# Side-chain replacements in a minibinder against a DUF538 family protein

The target was a DUF538 family protein from Pentapetalae.

Target sequence: MASLNILALYLLSLLLLSRTHLSLPLTTTDIHELLPQYGLPRGLLPDNVESYTLSPSDGTFEVKLKNPCYVHFDEVVYYGKEIKGRLSYGSVHDVSGIQAKKLFVWLSVTGIEVSKVDSGMIKFFVGSISEELPAKQFEVVPACKRKVGGLRAELESI

Starting binder sequence: DEDAAFLLSMGGKYAPFLTEEDERENEEYYERYRASGGSDEEQRRFYERLFRRAKRRKRRALQ

Backbone model:
């Protein structure tokens, strides 16, 4: 009786550890090296990542940055301190924490997909619309910038 | 989702007539929006107000 219960607890513990172990941030892989393993360019995230988690069972992820970040691609992109979504091979769904400024308007990035027709293109979903952009502009991990044009911000960085 | 397309259309027409003060107001609004999770309708009204001002400036510039 007691030995059977103990064995069941050990087996349950091993099963629980296996599941929780897979959901823990046990990977030491830099996320910028993880992205290419999913067919995504490494430059989709800036250079100030603090930590991340990834659930291998459903691809749910959370990325924490050291600070909020602006990146100047063809458009200005804002990265919040927490970025969430669902990672799959060649795609990211249900994205939150990223906005792009287009024609003065800040719009939320909701998804990213590698083009199935043209592997050199990436489709970005911004609000209700989408655009295909050359993947090449995202090959390099961009430098994180604080808000543009602030003299006080420049003095604080010294 | 219709809101994103509408706002981009307004931006295409009127963004050149926005000022640095409008830019500061846009950034201040969006920092609060990010923090509070504001509604799409509030966002639309905010941008409609900004672009209405830009539209008036465009009209004056064409006189």

All structures and binding outcomes here came from computed predictions, not from measurements.

## 1. Tyr47→Ile

The Tyr47→Ile variant fell far short of the starting design in predicted binding. In the binder's third helix, Tyr47 had rested against target Val105 and hydrogen-bonded to the backbone of target Trp106. With isoleucine, the binder could not be placed reliably on the target. The shorter, branched side chain lacks both the ring and the hydroxyl, which probably cost it an anchor. The starting design remained the incumbent.

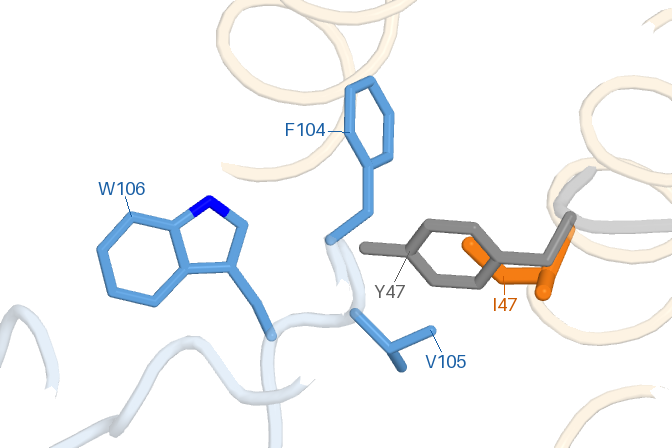
Tyr47→Ile laid onto the earlier pose, with the old side chain in gray, the new one in orange and target Phe104, Val105 and Trp106 in blue. Here and below, any dashes link polar atoms that lie close in one sampled model; the text follows the consensus of the predictions, so the two can differ.

## 2. Gly11→Phe

Predicted binding after Gly11→Phe was much weaker. Gly11, in the binder's first helix, had only grazed target Leu103, and the variant yielded no dependable model of the complex. A light contact need not mean an empty pocket: there may have been no room for a ring here, or the backbone may have relied on glycine's flexibility. The replacement was dropped.

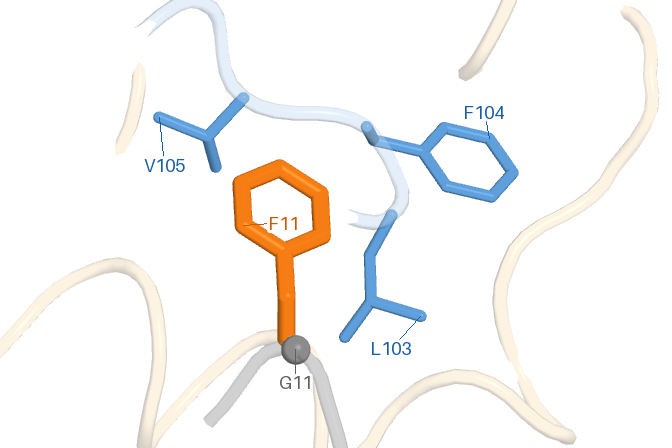
Gly11→Phe beside target Leu103, Phe104 and Val105.

## 3. Ala4→Ile and Tyr47→Phe

Under Ala4→Ile and Tyr47→Phe, the computed affinity moved downward. In the first helix, Ala4 had just brushed target Leu107 and Val126, whereas isoleucine settled against both and against target Ile129. Binder Phe47 still met target Val105 but, having no hydroxyl, gave up the hydrogen bond to the target's Trp106 backbone.

Binder Gln43 also lost its bond to that backbone, and binder Tyr30 and Phe51 came away from target Gln99 and Val105, respectively, although binder Glu27 reached target Val148. The lost hydrogen bonds may have outweighed the added packing, but neither replacement was tested alone. Neither was kept.

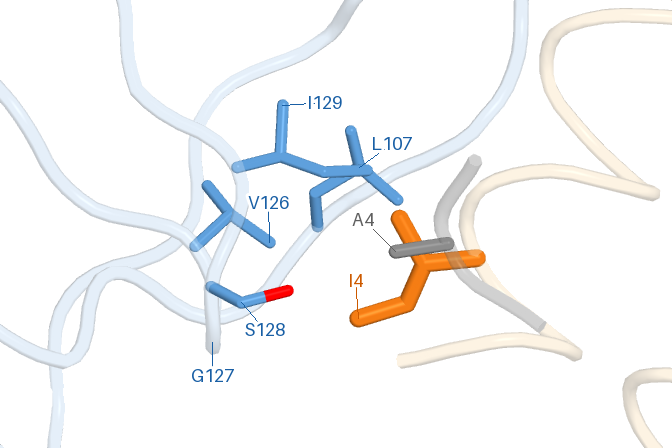
Ala4→Ile with target Leu107, Val126, Ser128 and Ile129.

## 4. Leu18→Trp

When Leu18→Trp was introduced, modelled binding stayed about the same. Both side chains lay against target Phe104 from the loop after the binder's first helix. Binder Ala15 gained contact with that ring while binder Glu23 lost it, so the larger hydrophobic group seemed to rearrange the packing without adding to it. The incumbent kept leucine.

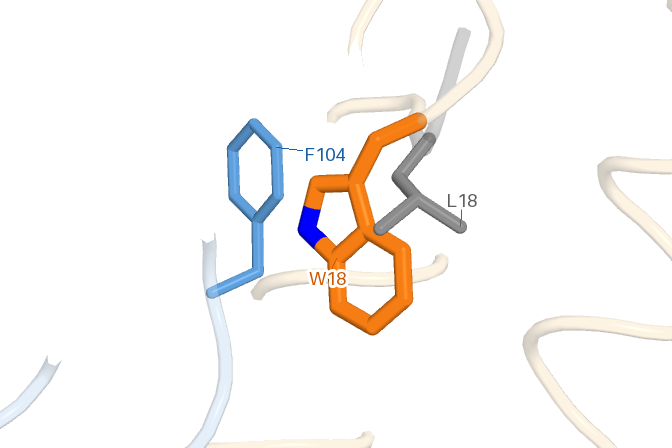
Leu18→Trp next to target Phe104.

## 5. Gly12→Ala and Leu18→Met

For the variant with Gly12→Ala and Leu18→Met, predicted affinity improved. Direct contacts changed little: binder residue 12, in the first helix, still only skimmed target Leu103, and Met18 took over leucine's contact with target Phe104. Elsewhere, binder Ala15 met target Leu103 and binder Asp22 and Tyr47 closed around target Phe104, while binder Glu27 lost its salt bridge to target Lys101.

Alanine may have steadied the helix, and flexible methionine may have let its neighbours settle around the ring, but their shares could not be separated. This variant became the incumbent.

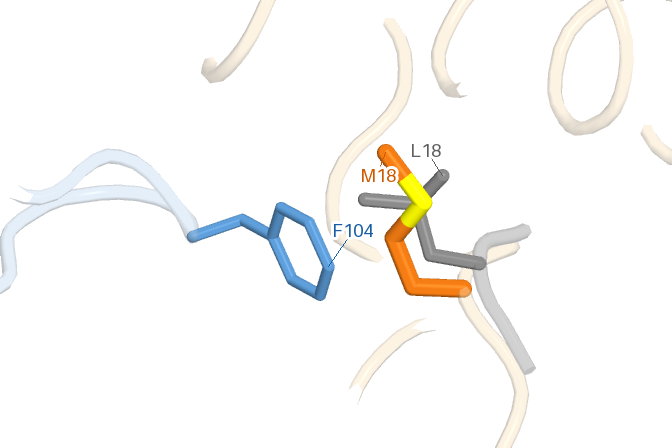
Leu18→Met next to target Phe104.

## 6. Arg34→Lys and Leu50→Phe

The variant combining Arg34→Lys and Leu50→Phe was predicted to underperform the incumbent by a wide margin. In the second helix, Lys34 preserved arginine's packing against target Tyr78 but not its hydrogen bond to target Tyr70. In the third, Phe50 touched target Phe104 as leucine had.

Binder Glu31 gained a hydrogen bond to the backbone of target Val148, but binder Asp22 and Asn26 no longer packed against target Phe104, and binder Ala15 left target Leu103. Crowding by the new ring, the lost arginine bond or both could have been responsible. Both replacements were discarded.

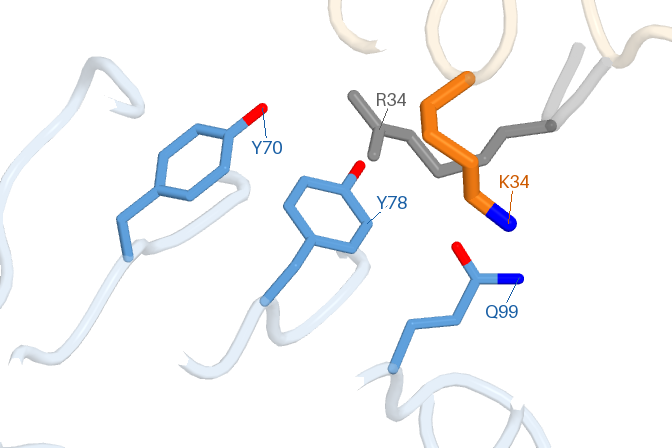
Arg34→Lys with target Tyr70, Tyr78 and Gln99.

## 7. Met18→Pro and Asn26→Glu

Computed binding after Met18→Pro and Asn26→Glu was far weaker. Both original residues had leaned on target Phe104, and Asn26, in the binder's second helix, had also hydrogen-bonded to its backbone. No trustworthy arrangement of the complex emerged. Proline restricts the backbone and could have distorted the loop, though this variant alone could not assign the blame. The incumbent stood.

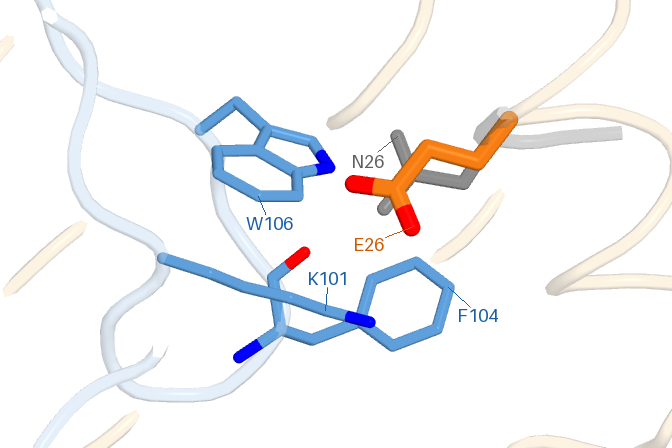
Asn26→Glu laid onto the earlier pose, with target Lys101, Phe104 and Trp106.

## 8. Gly11→Lys and Tyr30→Leu

Under Gly11→Lys and Tyr30→Leu, expected affinity moved sharply downward. Binder Gly11 had sat at the edge of target Leu103, and Tyr30, in the second helix, had covered target Gln99 and Trp106. The variant's placement was too uncertain to give new contacts. A long side chain at position 11 may have interfered as phenylalanine apparently did, but losing the ring at position 30 could also have mattered. Neither change was carried forward.

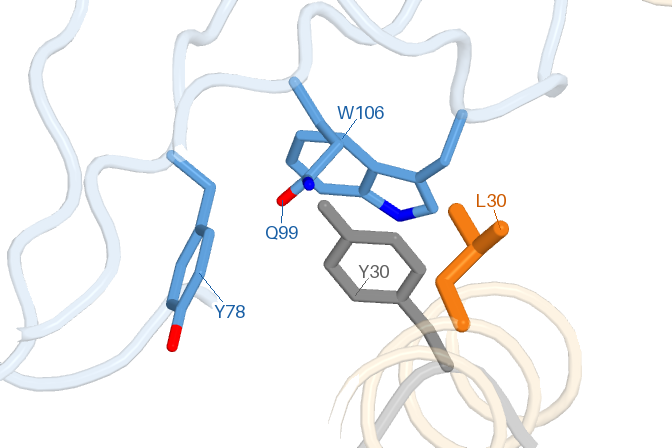
Tyr30→Leu laid onto the earlier pose, with target Tyr78, Gln99 and Trp106.

## 9. Met18→Arg

When Met18→Arg was introduced, predicted binding weakened greatly. Methionine had given target Phe104 a nonpolar partner, and with arginine no convincing complex formed in the model. Since leucine and tryptophan had also been accommodated, the charge next to this hydrophobic ring was a likelier problem than size. Methionine stayed.

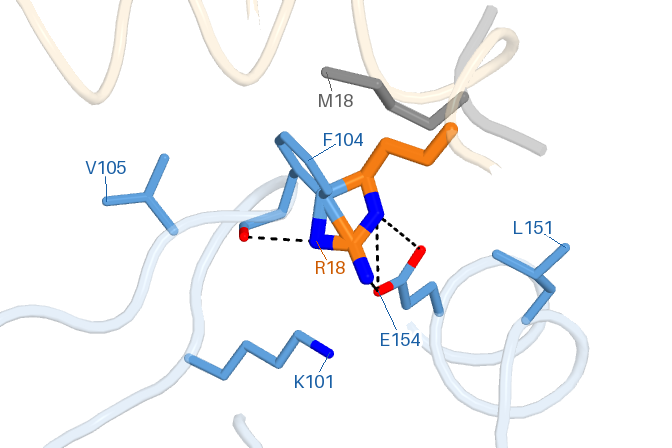
Met18→Arg with target Lys101, Phe104, Val105, Leu151 and Glu154.

## 10. Asn26→Glu

For the Asn26→Glu variant, computed affinity held steady. Glutamate gave up asparagine's hydrogen bond to the backbone of target Phe104 but still packed against that residue, adding a salt bridge to target Lys101 and contact with target Trp106. The exchange appeared even, and the incumbent was retained. In hindsight, the result pointed to proline, alone or in combination, as the trouble in variant 7.

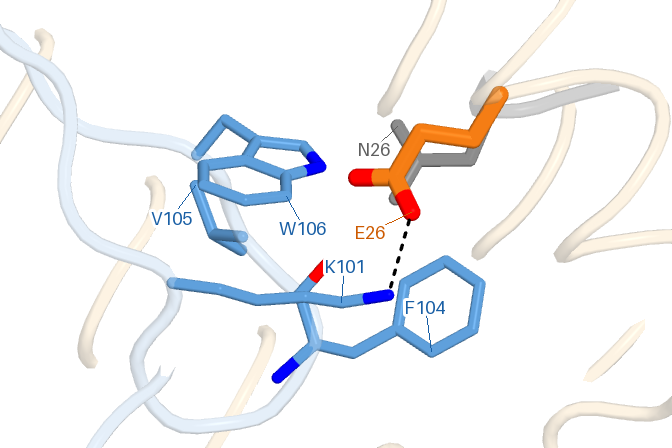
Asn26→Glu with target Lys101, Phe104, Val105 and Trp106.

## 11. Gly11→Tyr

The Gly11→Tyr variant trailed far behind the incumbent in modelled binding. Glycine had made only glancing contact with target Leu103, and tyrosine left the binder without a well-defined position. Every large side chain tried here had gone with the same failure, suggesting a need for glycine's small size or backbone freedom. Glycine was kept.

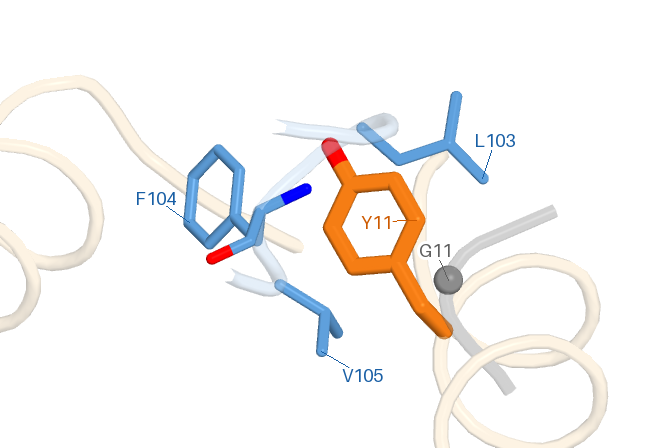
Gly11→Tyr beside target Leu103, Phe104 and Val105.

## 12. Tyr47→Glu

Predicted binding after Tyr47→Glu was much weaker. Glutamate retained the contact with target Val105 and the hydrogen bond to the target's Trp106 backbone, but lost tyrosine's packing against target Phe104. Binder Ala15 shifted from target Leu103 to Phe104, binder Asp22 left that ring, and the salt bridge from binder Glu23 to target Lys101 broke.

The hydrogen bond alone was evidently not enough, and a carboxylate was probably a poor substitute for an aromatic ring among these nonpolar residues. The incumbent kept tyrosine.

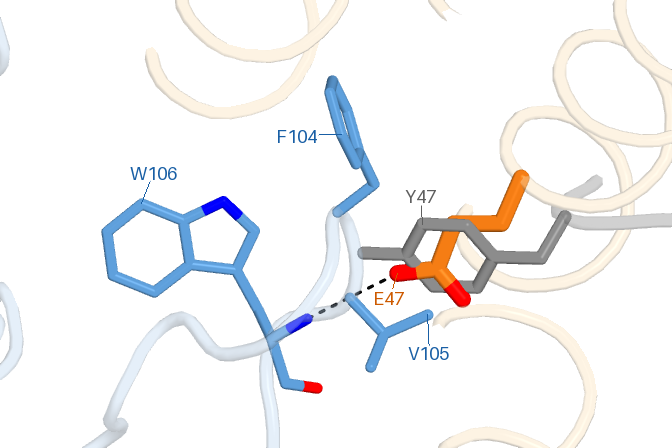
Tyr47→Glu with target Phe104, Val105 and Trp106.

## 13. Tyr30→Arg

Under Tyr30→Arg, the binder's predicted affinity moved upward. Arginine preserved tyrosine's packing against target Gln99 and Trp106, extended it to target Tyr78, and hydrogen-bonded to target Tyr70 and Tyr78. Binder Arg34 gave up its own contact with target Tyr78.

This patch mixes aromatic surfaces with polar groups. It probably suited arginine, whose long chain can lie along rings while its tip donates hydrogen bonds to tyrosine hydroxyls. The variant became the incumbent.

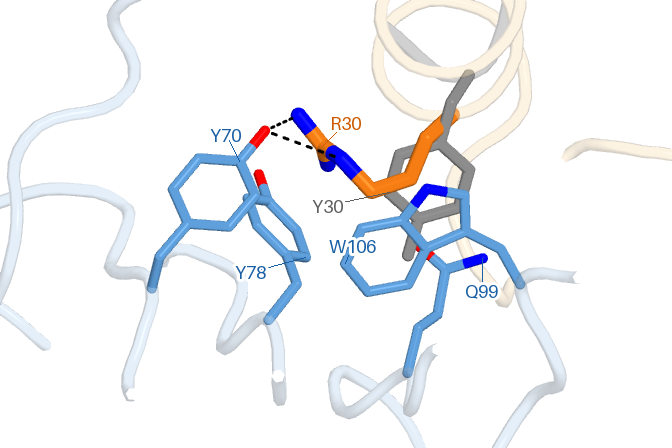
Tyr30→Arg with target Tyr70, Tyr78, Gln99 and Trp106.

## 14. Ala4→Leu and Tyr33→Leu

When Ala4→Leu and Tyr33→Leu were introduced, computed binding improved. In the incumbent, Ala4 had rested on target Ile129, and leucine reached target Leu107 as well. In the second helix, Tyr33 had scarcely met target Gln99, whereas Leu33 nestled against target Trp106 and Leu107.

Binder Arg30 added hydrogen bonding to target Gln99, while binder Leu7, Leu8 and Ala15 lost packing against target Val105, Leu107 and Leu103, respectively. Better nonpolar coverage of the target's strands was a plausible cause, though neither replacement was isolated. Both entered the incumbent.

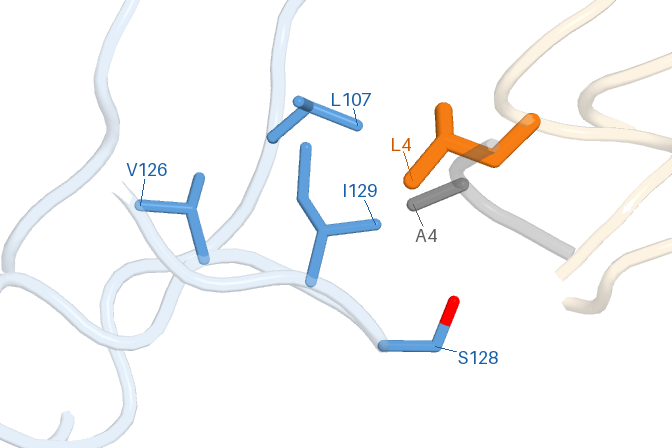
Ala4→Leu with target Leu107, Val126, Ser128 and Ile129.

## 15. Glu42→Asp

For the Glu42→Asp variant, expected affinity was essentially unchanged. Neither side chain made lasting contact with the target from this third-helix position. Shortening it while keeping the charge presumably left the interface undisturbed. The replacement was not adopted.

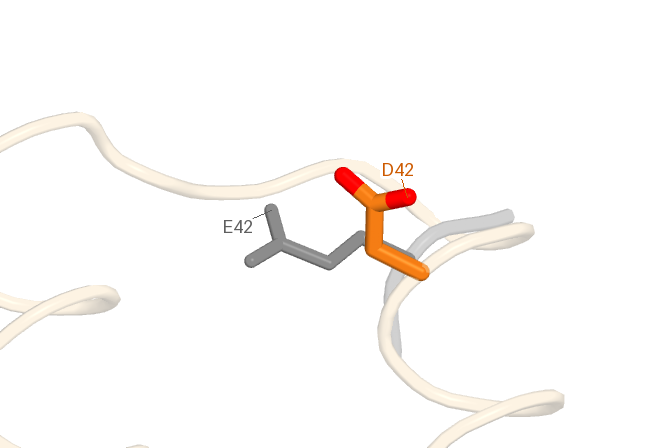
Glu42→Asp, with no target residue near enough to be drawn.

## 16. Leu7→Phe

The Leu7→Phe variant underperformed the incumbent in predicted binding. This first-helix position only brushed target Val105 with either side chain. Binder Pro16 picked up target Ile158, while binder Tyr47 lost its packing against target Phe104. The direct contacts did not explain the decline, although the ring may have disturbed nearby packing. Leucine was retained.

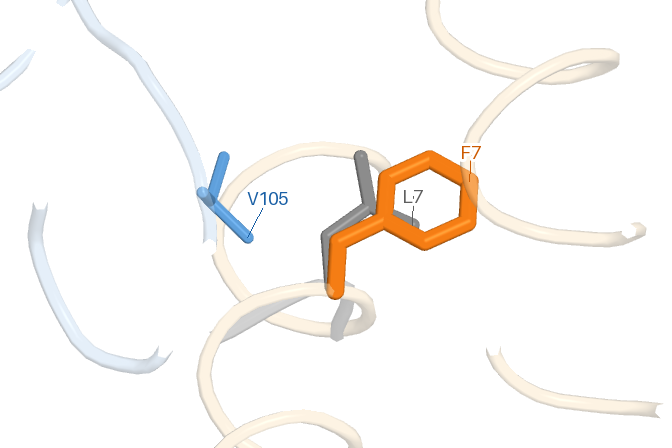
Leu7→Phe near target Val105.

## 17. Met18→Val

Modelled binding after Met18→Val was about the same. Valine maintained the contact with target Phe104, which gained binder Leu50 and Phe51 as partners and lost binder Tyr47. Position 18 again appeared to accept hydrophobic side chains of quite different sizes, with surrounding residues adjusting. The incumbent kept methionine.

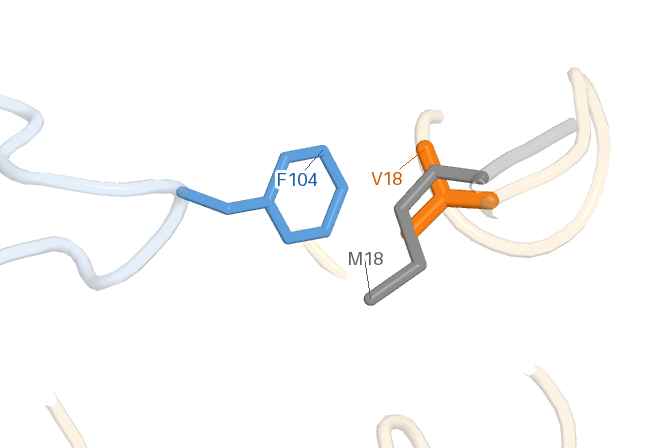
Met18→Val next to target Phe104.

## 18. Leu33→Ser

Under Leu33→Ser, computed affinity hardly moved. Serine traded leucine's packing against target Trp106 and Leu107 for a hydrogen bond to target Gln99, which binder Arg34 now also touched. Either the new contacts compensated, or the gain in variant 14 owed more to binder Leu4 or the removal of Tyr33 than to Leu33 itself. The incumbent was unchanged.

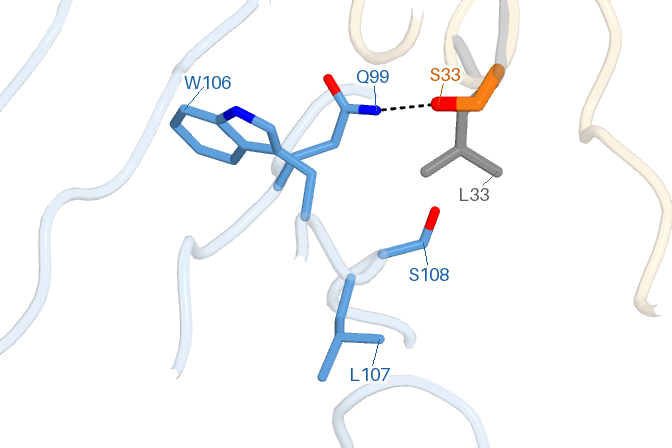
Leu33→Ser with target Gln99, Trp106, Leu107 and Ser108.

## 19. Leu4→Phe and Asn26→Asp

When Leu4→Phe and Asn26→Asp were introduced, predicted binding weakened severely. Binder Phe4 held on to target Leu107 but lost target Ile129. Binder Asp26 stayed against target Phe104, exchanging the hydrogen bond to its backbone for one to target Trp106 and a salt bridge to target Lys101.

Binder Ala15 regained target Leu103, and binder Arg34 engaged target Tyr70 and Tyr78, but binder Leu8 left target Lys102 and binder Glu27 lost its hold on target Tyr70. A poorly fitting ring or the short, charged aspartate could have shifted the interface. Both replacements were set aside.

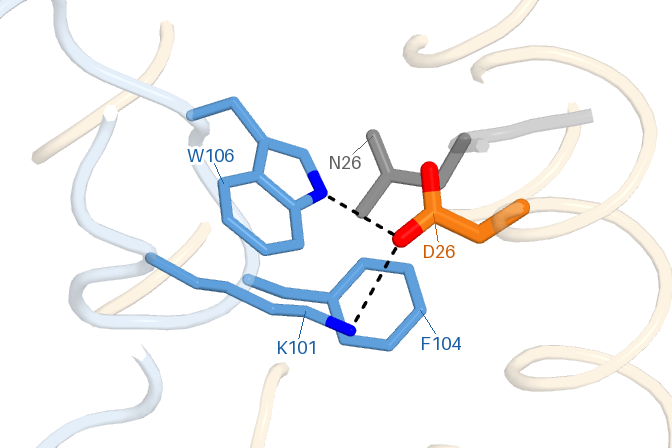
Asn26→Asp with target Lys101, Phe104 and Trp106.

## The final design

The best design was variant 14, which carried Ala4→Leu, Gly12→Ala, Leu18→Met, Tyr30→Arg and Tyr33→Leu. It was predicted to bind far better than the starting design, and its interface was modelled with confidence.

Final binder sequence: DEDLAFLLSMGAKYAPFMTEEDERENEEYRERLRASGGSDEEQRRFYERLFRRAKRRKRRALQ

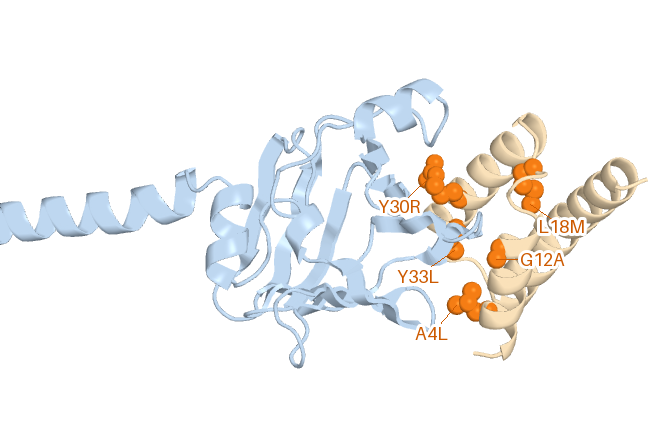
The final complex, with the target in pale blue, the binder in pale orange and the side chains that differ from the start as orange spheres.

## What the predictions favored

The predictions favored a binder that enclosed the target's hydrophobic stretch from Leu103 to Leu107. Tyrosine was preferred at binder position 47, where it combined packing against target Phe104 and Val105 with a hydrogen bond to the target's Trp106 backbone. Binder position 18 called for a hydrophobic partner for target Phe104, with methionine, valine, leucine and tryptophan all accommodated. Leucine at position 4, against target Leu107 and Ile129, and alanine at position 12, against target Leu103, each belonged to a favorable pair.

On the more polar side, the models preferred arginine at binder position 30, among target Tyr70, Tyr78, Gln99 and Trp106. Binder Glu23 paired with target Lys101, though it was never varied. Position 26 accepted asparagine or glutamate, and position 33 leucine or serine.

The predictions argued against large side chains in place of binder Gly11, arginine and probably proline at position 18, isoleucine or glutamate at position 47, and phenylalanine at position 7. Phenylalanine at positions 4, 47 and 50 was also suspect, but was tested only alongside other replacements.